# Reading a two-helix binder, one mutation at a time

The target is a Sel1 repeat family protein from Sphingomonadales, and the sequence used here may be only one domain of it. The binder is a 72-residue minibinder.

Target sequence: MNPAKAEALYLRALKIREDRRGGLWLPIMWHLALRRHADAMIELADWLSHDNRLDAFGRCADAFSAAGLYRRAFRAGDARAAQHLAMSCFNRNDMAGYRHWLKLGAKAGDPEAVTELSYFETRLPHGAARAIGRARPRQKRDWV

Starting design: DDDDEDDEELIRAILRNALKTFRKAKRLKKKGKMSDHDFKVIKMLMTGMISDLAGSDPYEDFIAVFREFFFN

Backbone model:
Amino acid sequence: MNPAKAEALYLRALKIREDRRGGLWLPIMWHLALRRHADAMIELADWLSHDNRLDAFGRCADAFSAAGLYRRAFRAGDARAAQHLAMSCFNRNDMAGYRHWLKLGAKAGDPEAVTELSYFETRLPHGAARAIGRARPRQKRDWV
Amino acid sequence: DDDDEDDEELIRAILRNALKTFRKAKRLKKKGKMSDHDFKVIKMLMTGMISDLAGSDPYEDFIAVFREFFFN
């Protein structure tokens, strides 16, 4: 499938979902995600990670999981996909994982990840930062 | 009109490929070659697709096949 037809199909699926019509948005997103369409991977991962499907988030190594889809989208060039993985770590209190995925997103060019990483590293109390192996907070300590 | 017919043919091919994938996943699960987690996610995807397709008259034949394979 050529890129222009893939994008048109993707936009059609978004409109189907937005209009809340029964139909083909999920089959279309599945089809495109299997063909490495990064935005479709994100949409499918978002669907799998919705509140009533939290069990489907899984791990990055899982073949069929929200985490695996986000990681593959990140590797396909969507730097913002790392934020989803970071947020999952945050929600599980895995702050080392949170920092890890923010660093990867920042390195890949996501400016929000740069901002969030800097905020995280400068706003933690010194003791909490040491407990998770964080770099020292910035010299200004008025945020804690 | 011709673009609409091409789109319908593409969509039907997408649905056939999805069904092929679900059939393979079901066989792998029976053989113990698919994890419980992966099969659970595939079941969630199939359930979601059946729900989405239920409002689409042109695709009722696929809905019937999906239900037969998924729930039998």
């Amino acid at each position: 499938m050529n890129p222009a037809k893939a994008e048109a199909l993707y936009l059609r699926a978004l409109k189907i979902r937005e209009d809340r019509r029964g139909g083909l948005w999920l089959p279309i997103m599945w089809h495109l995600a299997l063909r490495r369409h990064a935005d479709a991977m994100i949409e499918l991962a978002d669907w799998l990670s919705h509140d009533n499907r939290l069990d489907a988030f899984g791990r990055c190594a899982d073949a069929f999981s929200a985490a695996g889809l986000y990681r593959r989208a990140f590797r396909a060039g969507d730097a913002r996909a790392a934020q989803h993985l970071a947020m999952s770590c945050f929600n599980r209190n895995d702050m080392a994982g949170y920092r890890h995925w923010l660093k990867l997103g920042a390195k890949a060019g996501d400016p929000e990840a740069v901002t969030e990483l800097s905020y995280f590293e400068t706003r933690l109390p010194h003791g909490a930062a040491r407990a998770i192996g964080r770099a020292r907070p910035r010299q200004k300590r008025d945020w804690v | 009109d011709d673009d609409d017919e091409d789109d319908e043919e593409l969509i039907r091919a997408i649905l056939r490929n999805a069904l092929k994938t679900f059939r393979k996943a079901k066989r792998l699960k029976k053989k113990g070659k698919m994890s419980d987690h992966d099969f659970k996610v595939i079941k969630m995807l199939m359930t979601g697709m059946i729900s989405d397709l239920a409002g689409s008259d042109p695709y009722e034949d696929f809905i019937a096949v999906f239900r037969e394979f998924f729930f039998n």

## Two helices and where they sit

The starting design lays two helices against the target. Helix 1 runs along the target's early helical residues: the binder's Asp7 forms a salt bridge with the target's Arg12, Leu10 rests on Leu9, and Ile14 and Leu15 reach Pro27. Helix 2 covers the other side. Its Leu45 and Met49 meet a greasy patch that includes the target's Trp30, while Val41 touches Leu48, Ala56 and Phe64. Nearby, the binder's His37 and Asp38 face the target's acidic Asp62, and Lys40 pairs with Asp55.

Structures and binding changes alike come from a computational model that scores predicted interfaces; nothing here was measured, and whether any of these designs really binds is unknown. Each variant is built on the parent sequence, meaning the best design so far, and replaces it only if it is predicted to do better.

## Helix 1 beside Pro27 and Arg12

Does the binder bind the target better with p.Ile14Phe and p.Met49Gln? No, the prediction is worse, and the parent sequence stays. In the parent, Ile14 touches the target's Pro27 and His31, and Met49 covers Leu26, Pro27 and Trp30. The model finds no placement of the variant it trusts, so there are no new contacts to read. A likely problem is Gln49, which brings a polar side chain to a greasy patch, though the pair can't be separated.

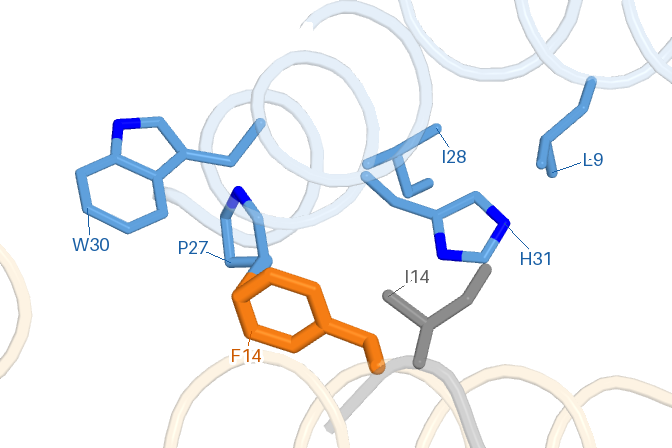
Close-up of p.Ile14Phe near the target's Pro27, Trp30 and His31, with the old side chain in gray, the new one in orange and the target's residues in blue. Each close-up shows one of several predicted models, with close polar atoms joined by dashes; the description keeps to bonds found in a majority of the models.

What binding outcome is expected for p.Asp7Pro with p.Ile11Leu, relative to the parent sequence? Likely comparable, so neither mutation is kept. Pro7 has no charge, and the salt bridge to the target's Arg12 shrinks to slight contact. Leu11 still touches the target's Leu24 and adds Arg12 and Ile28. The new greasy contact may make up for the lost charge pair.

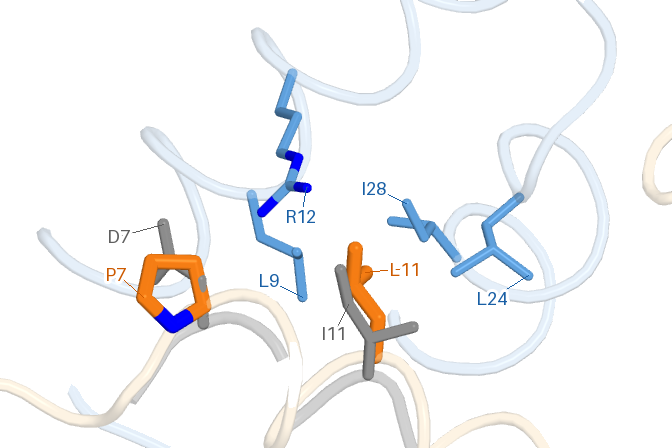
Close-up of p.Asp7Pro and p.Ile11Leu near the target's Arg12, Leu24 and Ile28.

## From Arg35 across to Asp62

Is the variant with p.Asn17Glu and p.Val41Phe a weaker or stronger partner for the target? Apparently neither, by the model's estimate, and the starting design remains the parent. Asn17 makes only slight contact with the target's Arg35, whereas Glu17 forms a salt bridge with it and a hydrogen bond to His31. Phe41 keeps the target's Leu48 and Phe64 but loses Ala56, and neighboring Met44 and Leu45 also give up contacts. The gain in charge pairing on helix 1 may be offset by the poorer fit on helix 2.

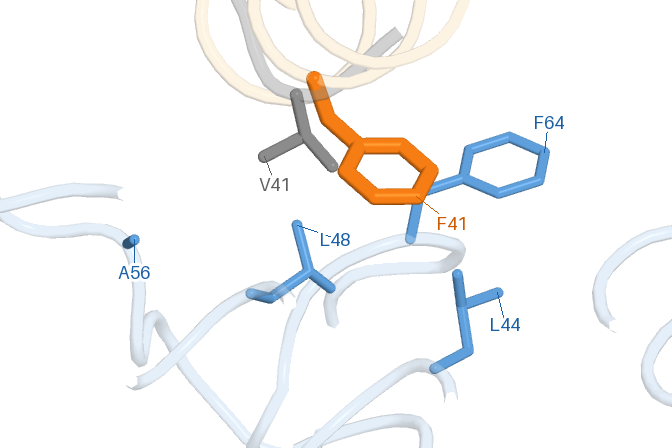
Close-up of p.Val41Phe near the target's Leu48, Ala56 and Phe64.

What do p.Asn17Asp, p.Lys24Ile, p.Asp38Met and p.Gly48Gln, made together, do to the binder's affinity for the target? They are predicted to raise it, and all four carry forward into a new parent. Asp17 forms a salt bridge with the target's Arg35. Asp38 had hydrogen bonds to the backbone of Ala63 and Phe64 but sat near the like-charged Asp62; Met38 has no charge and rests on Asp62 and Phe64. Gln48 makes firm contact with the target's Leu26 and Trp47, where Gly48 had little, while Ile24 has no steady contact. The salt bridge from Lys40 to Asp55 is lost. Better charge matching probably helps, but the four mutations can't be ranked.

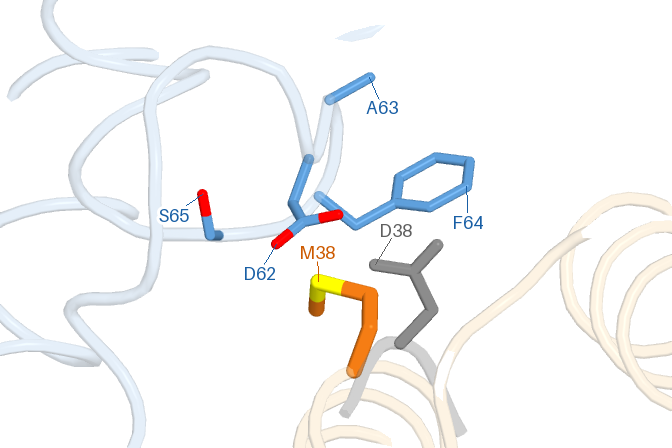
Close-up of p.Asp38Met near the target's Asp62, Ala63, Phe64 and Ser65.

## The inner faces of both helices

Does the binder bind the target better with p.Ile11Phe and p.Val41Lys? No, it is predicted to bind worse, and the parent sequence is unchanged. Phe11 touches the target's Leu24, just as Ile11 did. Val41 sat on the target's Ala56; Lys41 instead touches Leu48 and hydrogen-bonds to its backbone, and the whole pose shifts. A charged lysine in a largely greasy spot is the likelier culprit, but Phe11 isn't cleared.

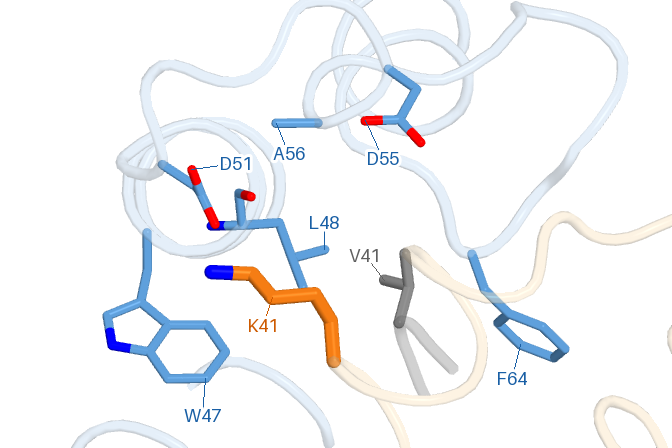
Close-up of p.Val41Lys near the target's Leu48, Asp55, Ala56 and Phe64.

How should p.Ile14Glu, p.Met38Leu, p.Ile42Val and p.Leu45Phe, taken together, compare with the parent sequence? Binding is likely impaired, and by a wide margin, so none is kept. In the parent, Ile14 lies against the target's Pro27, Ile28 and His31, Met38 against Asp62 and Phe64, and Leu45 against Trp30 and Trp47, while Ile42 has no steady contact. The model can't place the variant reliably. Glu14 puts a charge among mostly greasy neighbors, which may account for much of the loss, but the other three share the blame.

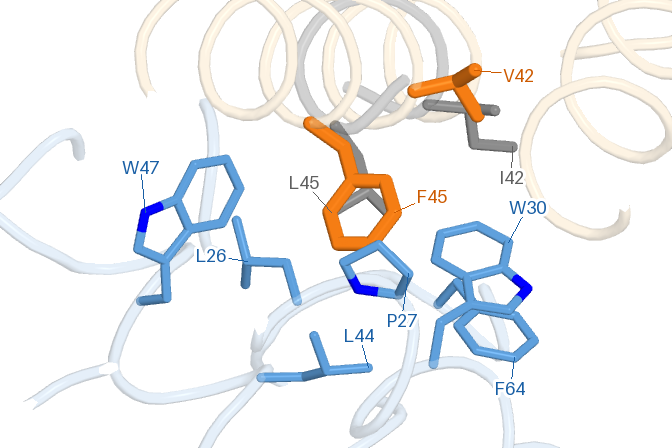
Close-up of p.Ile42Val and p.Leu45Phe near the target's Trp30, Trp47 and Phe64.

## Position 37 beside Asp55

Is the p.His37Gly variant a weaker or stronger partner for the target? Neither, as far as the model can tell, and His37 stays in the parent. Its side chain hydrogen-bonds to the backbone of the target's Asp55. Gly37 has no side chain to do this and makes no steady contact. That one polar contact seems to contribute little to predicted binding.

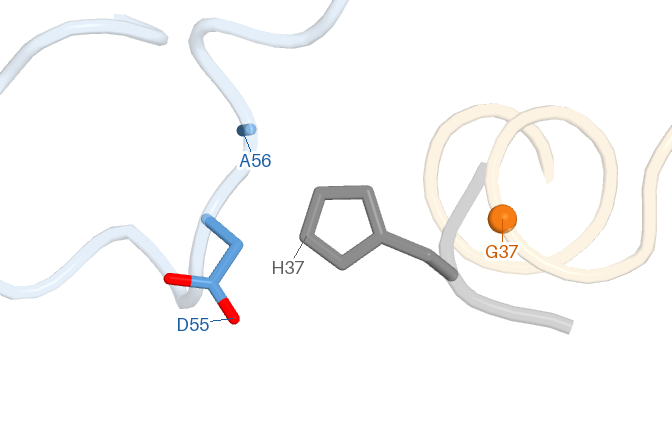
Close-up of p.His37Gly near the target's Asp55 and Ala56.

What does p.His37Arg do to the binder's affinity for the target? Nothing meaningful is predicted, so the parent keeps its histidine. Arg37 retains the hydrogen bond to the backbone of Asp55 and adds a salt bridge with that residue's acidic side chain. The charges match, yet the extra pairing doesn't seem to be worth much here.

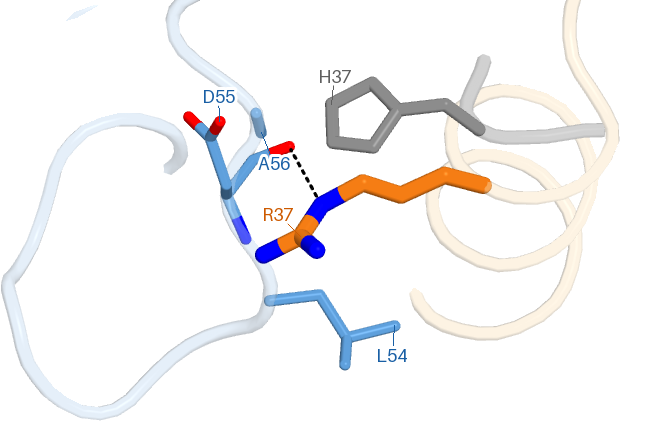
Close-up of p.His37Arg near the target's Leu54, Asp55 and Ala56.

## Helix 1's inner face and the Phe64 side

Does the binder bind the target better with p.Ile14Asp, p.Asp17Thr, p.Thr21Leu and p.Met49Val? No, it is predicted to be far worse, and the parent stands. There, Ile14 touches the target's Pro27, Ile28 and His31, Asp17 holds Arg35 in a salt bridge, Thr21 sits on Trp30, and Met49 covers Pro27 and Trp30. The variant has no placement the model trusts. Asp14 brings a charge to a mostly greasy site and Thr17 removes one that paired with Arg35, so charge may be the main trouble, though the bundle hides each share.

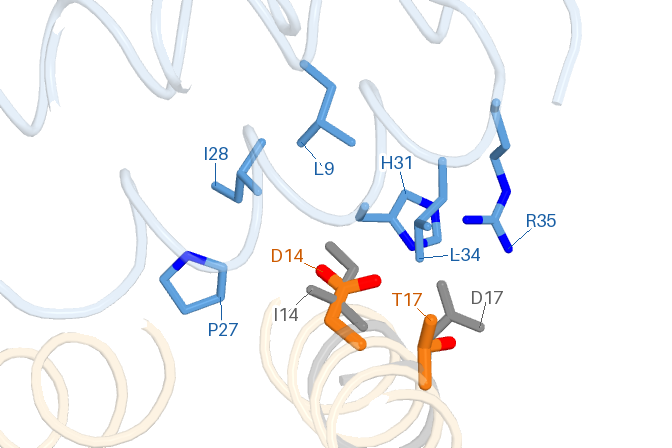
Close-up of p.Ile14Asp and p.Asp17Thr near the target's Pro27, His31 and Arg35, with the variant laid onto the earlier design's pose.

What is the expected outcome of p.Ile42Val relative to the parent sequence? Likely improved, and as the only change it earns the credit and joins the parent. Ile42 had no steady contact, whereas the smaller Val42 rests on the target's Phe64. Ile24 now reaches Phe64 too, and His37 gains contact with Leu54 and a hydrogen bond to its backbone. In exchange, Ile14 loses Ile28 and Met38 loses Phe64. The slimmer side chain may simply fit better beside that aromatic ring.

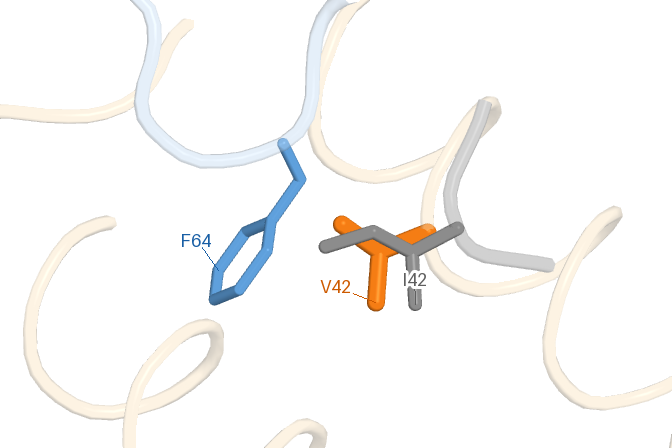
Close-up of p.Ile42Val near the target's Phe64.

## Around Leu26, Trp47 and Trp30

Is the p.Gln48Gly variant a weaker or stronger partner for the target? Much weaker, it is predicted, so Gln48 stays. Its side chain lies against the target's Leu26 and Trp47, and Gly48 has none to offer. Elsewhere, Thr21 loses its hydrogen bond to Trp30 and Ile24 its contact with Phe64. The missing side chain is the simplest explanation.

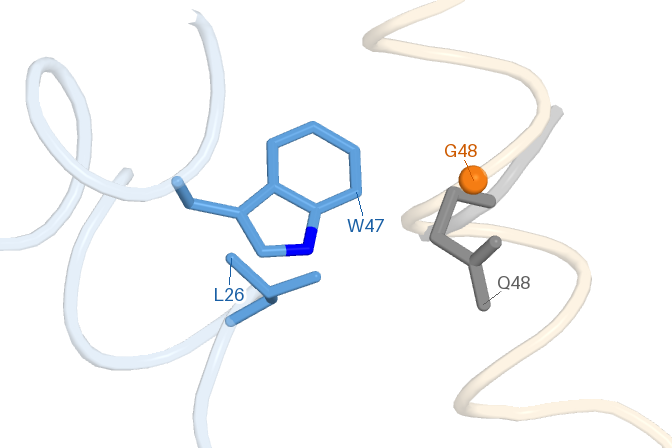
Close-up of p.Gln48Gly near the target's Leu26 and Trp47.

What does p.Leu10Gln do to the binder's affinity for the target? It is expected to lower it, and the parent keeps Leu10. That leucine touches the target's Leu9 and Ile28; Gln10 keeps only Leu9. Ile14 and Met38 pick up some contacts, but Met49 loses Trp30 and Asp52 loses Pro27. A polar side chain probably suits this greasy spot less well.

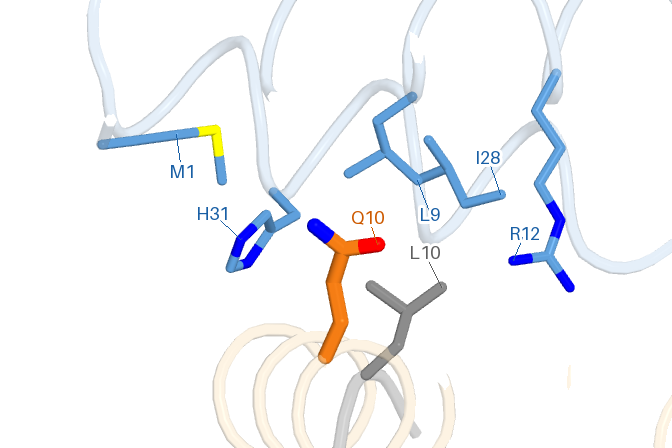
Close-up of p.Leu10Gln near the target's Leu9 and Ile28.

Does the binder bind the target better with p.Asp6Glu and p.Met49Ile? Yes, better by prediction, and both enter the parent sequence. Position 6 has no steady contact before or after. Ile49 touches the target's Pro27 and Trp30, exactly as Met49 did. Leu45 gains Leu44, but Thr21, Ile24 and Leu53 each lose something. The contacts don't explain the gain, and the two mutations can't be told apart.

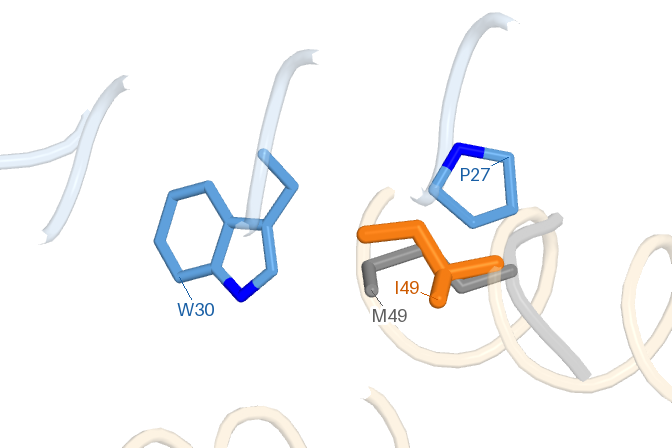
Close-up of p.Met49Ile near the target's Pro27 and Trp30.

## The Gly23 end and the Asp62 corner

How is binding expected to change with p.Ala13Glu, p.Ile14Phe, p.Met44Val and p.Asp52Asn? It is likely comparable to the parent, which stays as it is. Glu13 settles on the target's His31, and Phe14 touches Pro27, Ile28 and His31, one more residue than Ile14 reached. Val44 keeps Leu54 but gives up Trp47 and Arg53. Asn52 still touches Pro27 and adds Gly23, with a hydrogen bond to its backbone. Gains and losses may roughly cancel.

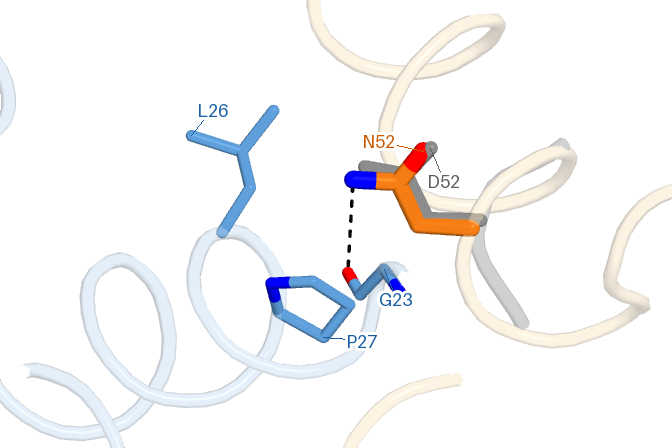
Close-up of p.Asp52Asn near the target's Gly23, Leu26 and Pro27.

Is the variant with p.Met38His and p.Val41Leu a weaker or stronger partner for the target? Apparently neither, on the model's reckoning, and the parent is retained. His38 keeps the target's Asp62 and Phe64, adding a hydrogen bond to the backbone of Phe64 but losing Ser65. Leu41 stays on Ala56 and picks up Ser65. With much the same surface covered, a similar result is unsurprising.

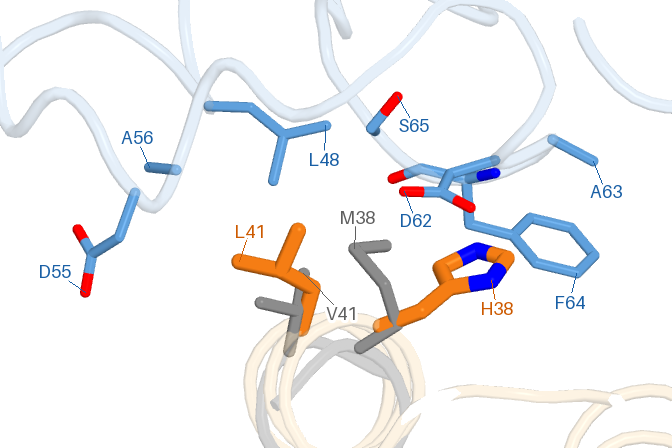
Close-up of p.Met38His and p.Val41Leu near the target's Ala56, Asp62, Phe64 and Ser65.

## Between the two tryptophans, and back to position 14

What do p.Leu45Val and p.Leu53Val do to the binder's affinity for the target? They are predicted to raise it, and both go into the parent. Val45 keeps the target's Trp30 and Trp47 while releasing Leu44, and Val53 makes only light contact with Leu24 and Pro27. Around them, Thr21 hydrogen-bonds to Trp30, Ile24 reaches Phe64 and Ile49 adds Leu26, though Ile14, His37 and Met44 each lose a contact. The smaller side chains may let the neighbors settle closer, but the pair shares the credit.

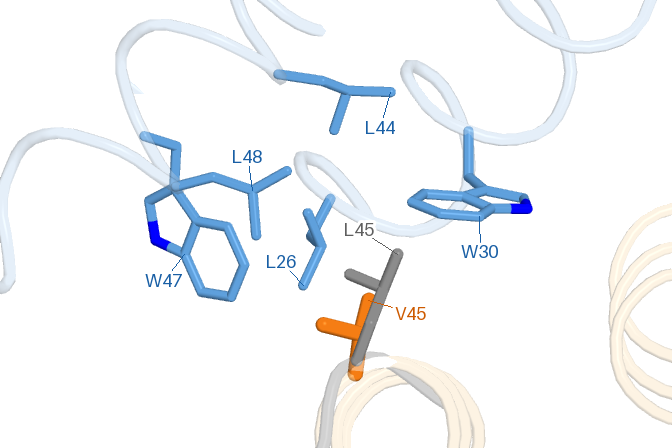
Close-up of p.Leu45Val near the target's Trp30, Leu44 and Trp47.

Does the binder bind the target better with p.Ile14Pro? No, far worse, according to the model, and Ile14 remains. Contacts alone would not suggest this: Ile14 touches only the target's Pro27 here, while Pro14 touches Pro27, Ile28 and His31. Asp7 does lose its salt bridge with Arg12, although Glu6 gains one. The probable reason is that proline disrupts the middle of a helix.

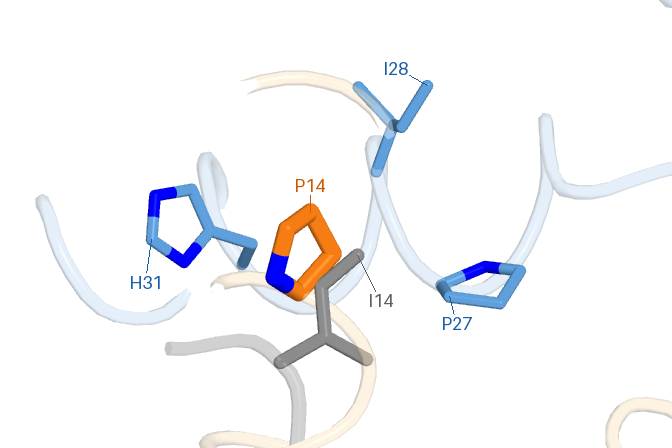
Close-up of p.Ile14Pro near the target's Pro27, Ile28 and His31.

The best design overall is therefore the parent that entered this last comparison, with Val45 and Val53 in place. It is predicted to bind far better than the starting design.

Final design: DDDDEEDEELIRAILRDALKTFRIAKRLKKKGKMSDHMFKVVKMVMTQIISDVAGSDPYEDFIAVFREFFFN

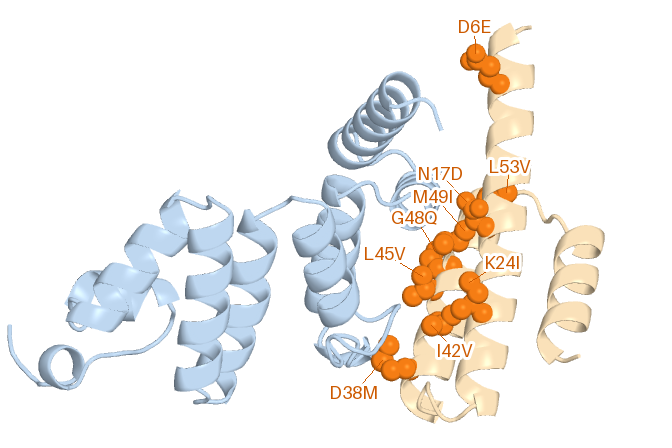
The whole final complex, with the target in pale blue, the binder in pale orange and the side chains that differ from the start shown as orange spheres.

## What this target wants from a binder

The predictions favor a greasy core with well-placed charges at its edge. On helix 1, position 10 should be greasy, since leucine beats glutamine in a direct comparison. Position 14 suits isoleucine; phenylalanine gives mixed results in combinations, proline alone is very damaging, and acidic residues appear only in combinations that do badly. At position 17, an acid can pair with the target's Arg35, and aspartate is part of the final design.

On helix 2, position 42 favors valine beside the target's Phe64, and position 48 needs a real side chain such as glutamine against Leu26 and Trp47, not glycine. Positions 45 and 49 face the target's tryptophans, where valine and isoleucine, respectively, belong to improved pairs. Position 41 accepts valine, leucine or phenylalanine without clear change, while lysine appears only in a weaker pair. Position 38 seems better without a negative charge near the target's Asp62, though that change came with three others. Position 37 is forgiving.

What to avoid, then, is charge or polarity in the greasy center, proline within helix 1 at position 14, and glycine where a side chain covers the target. Contact counts deserve caution too: some variants gain contacts without any predicted benefit.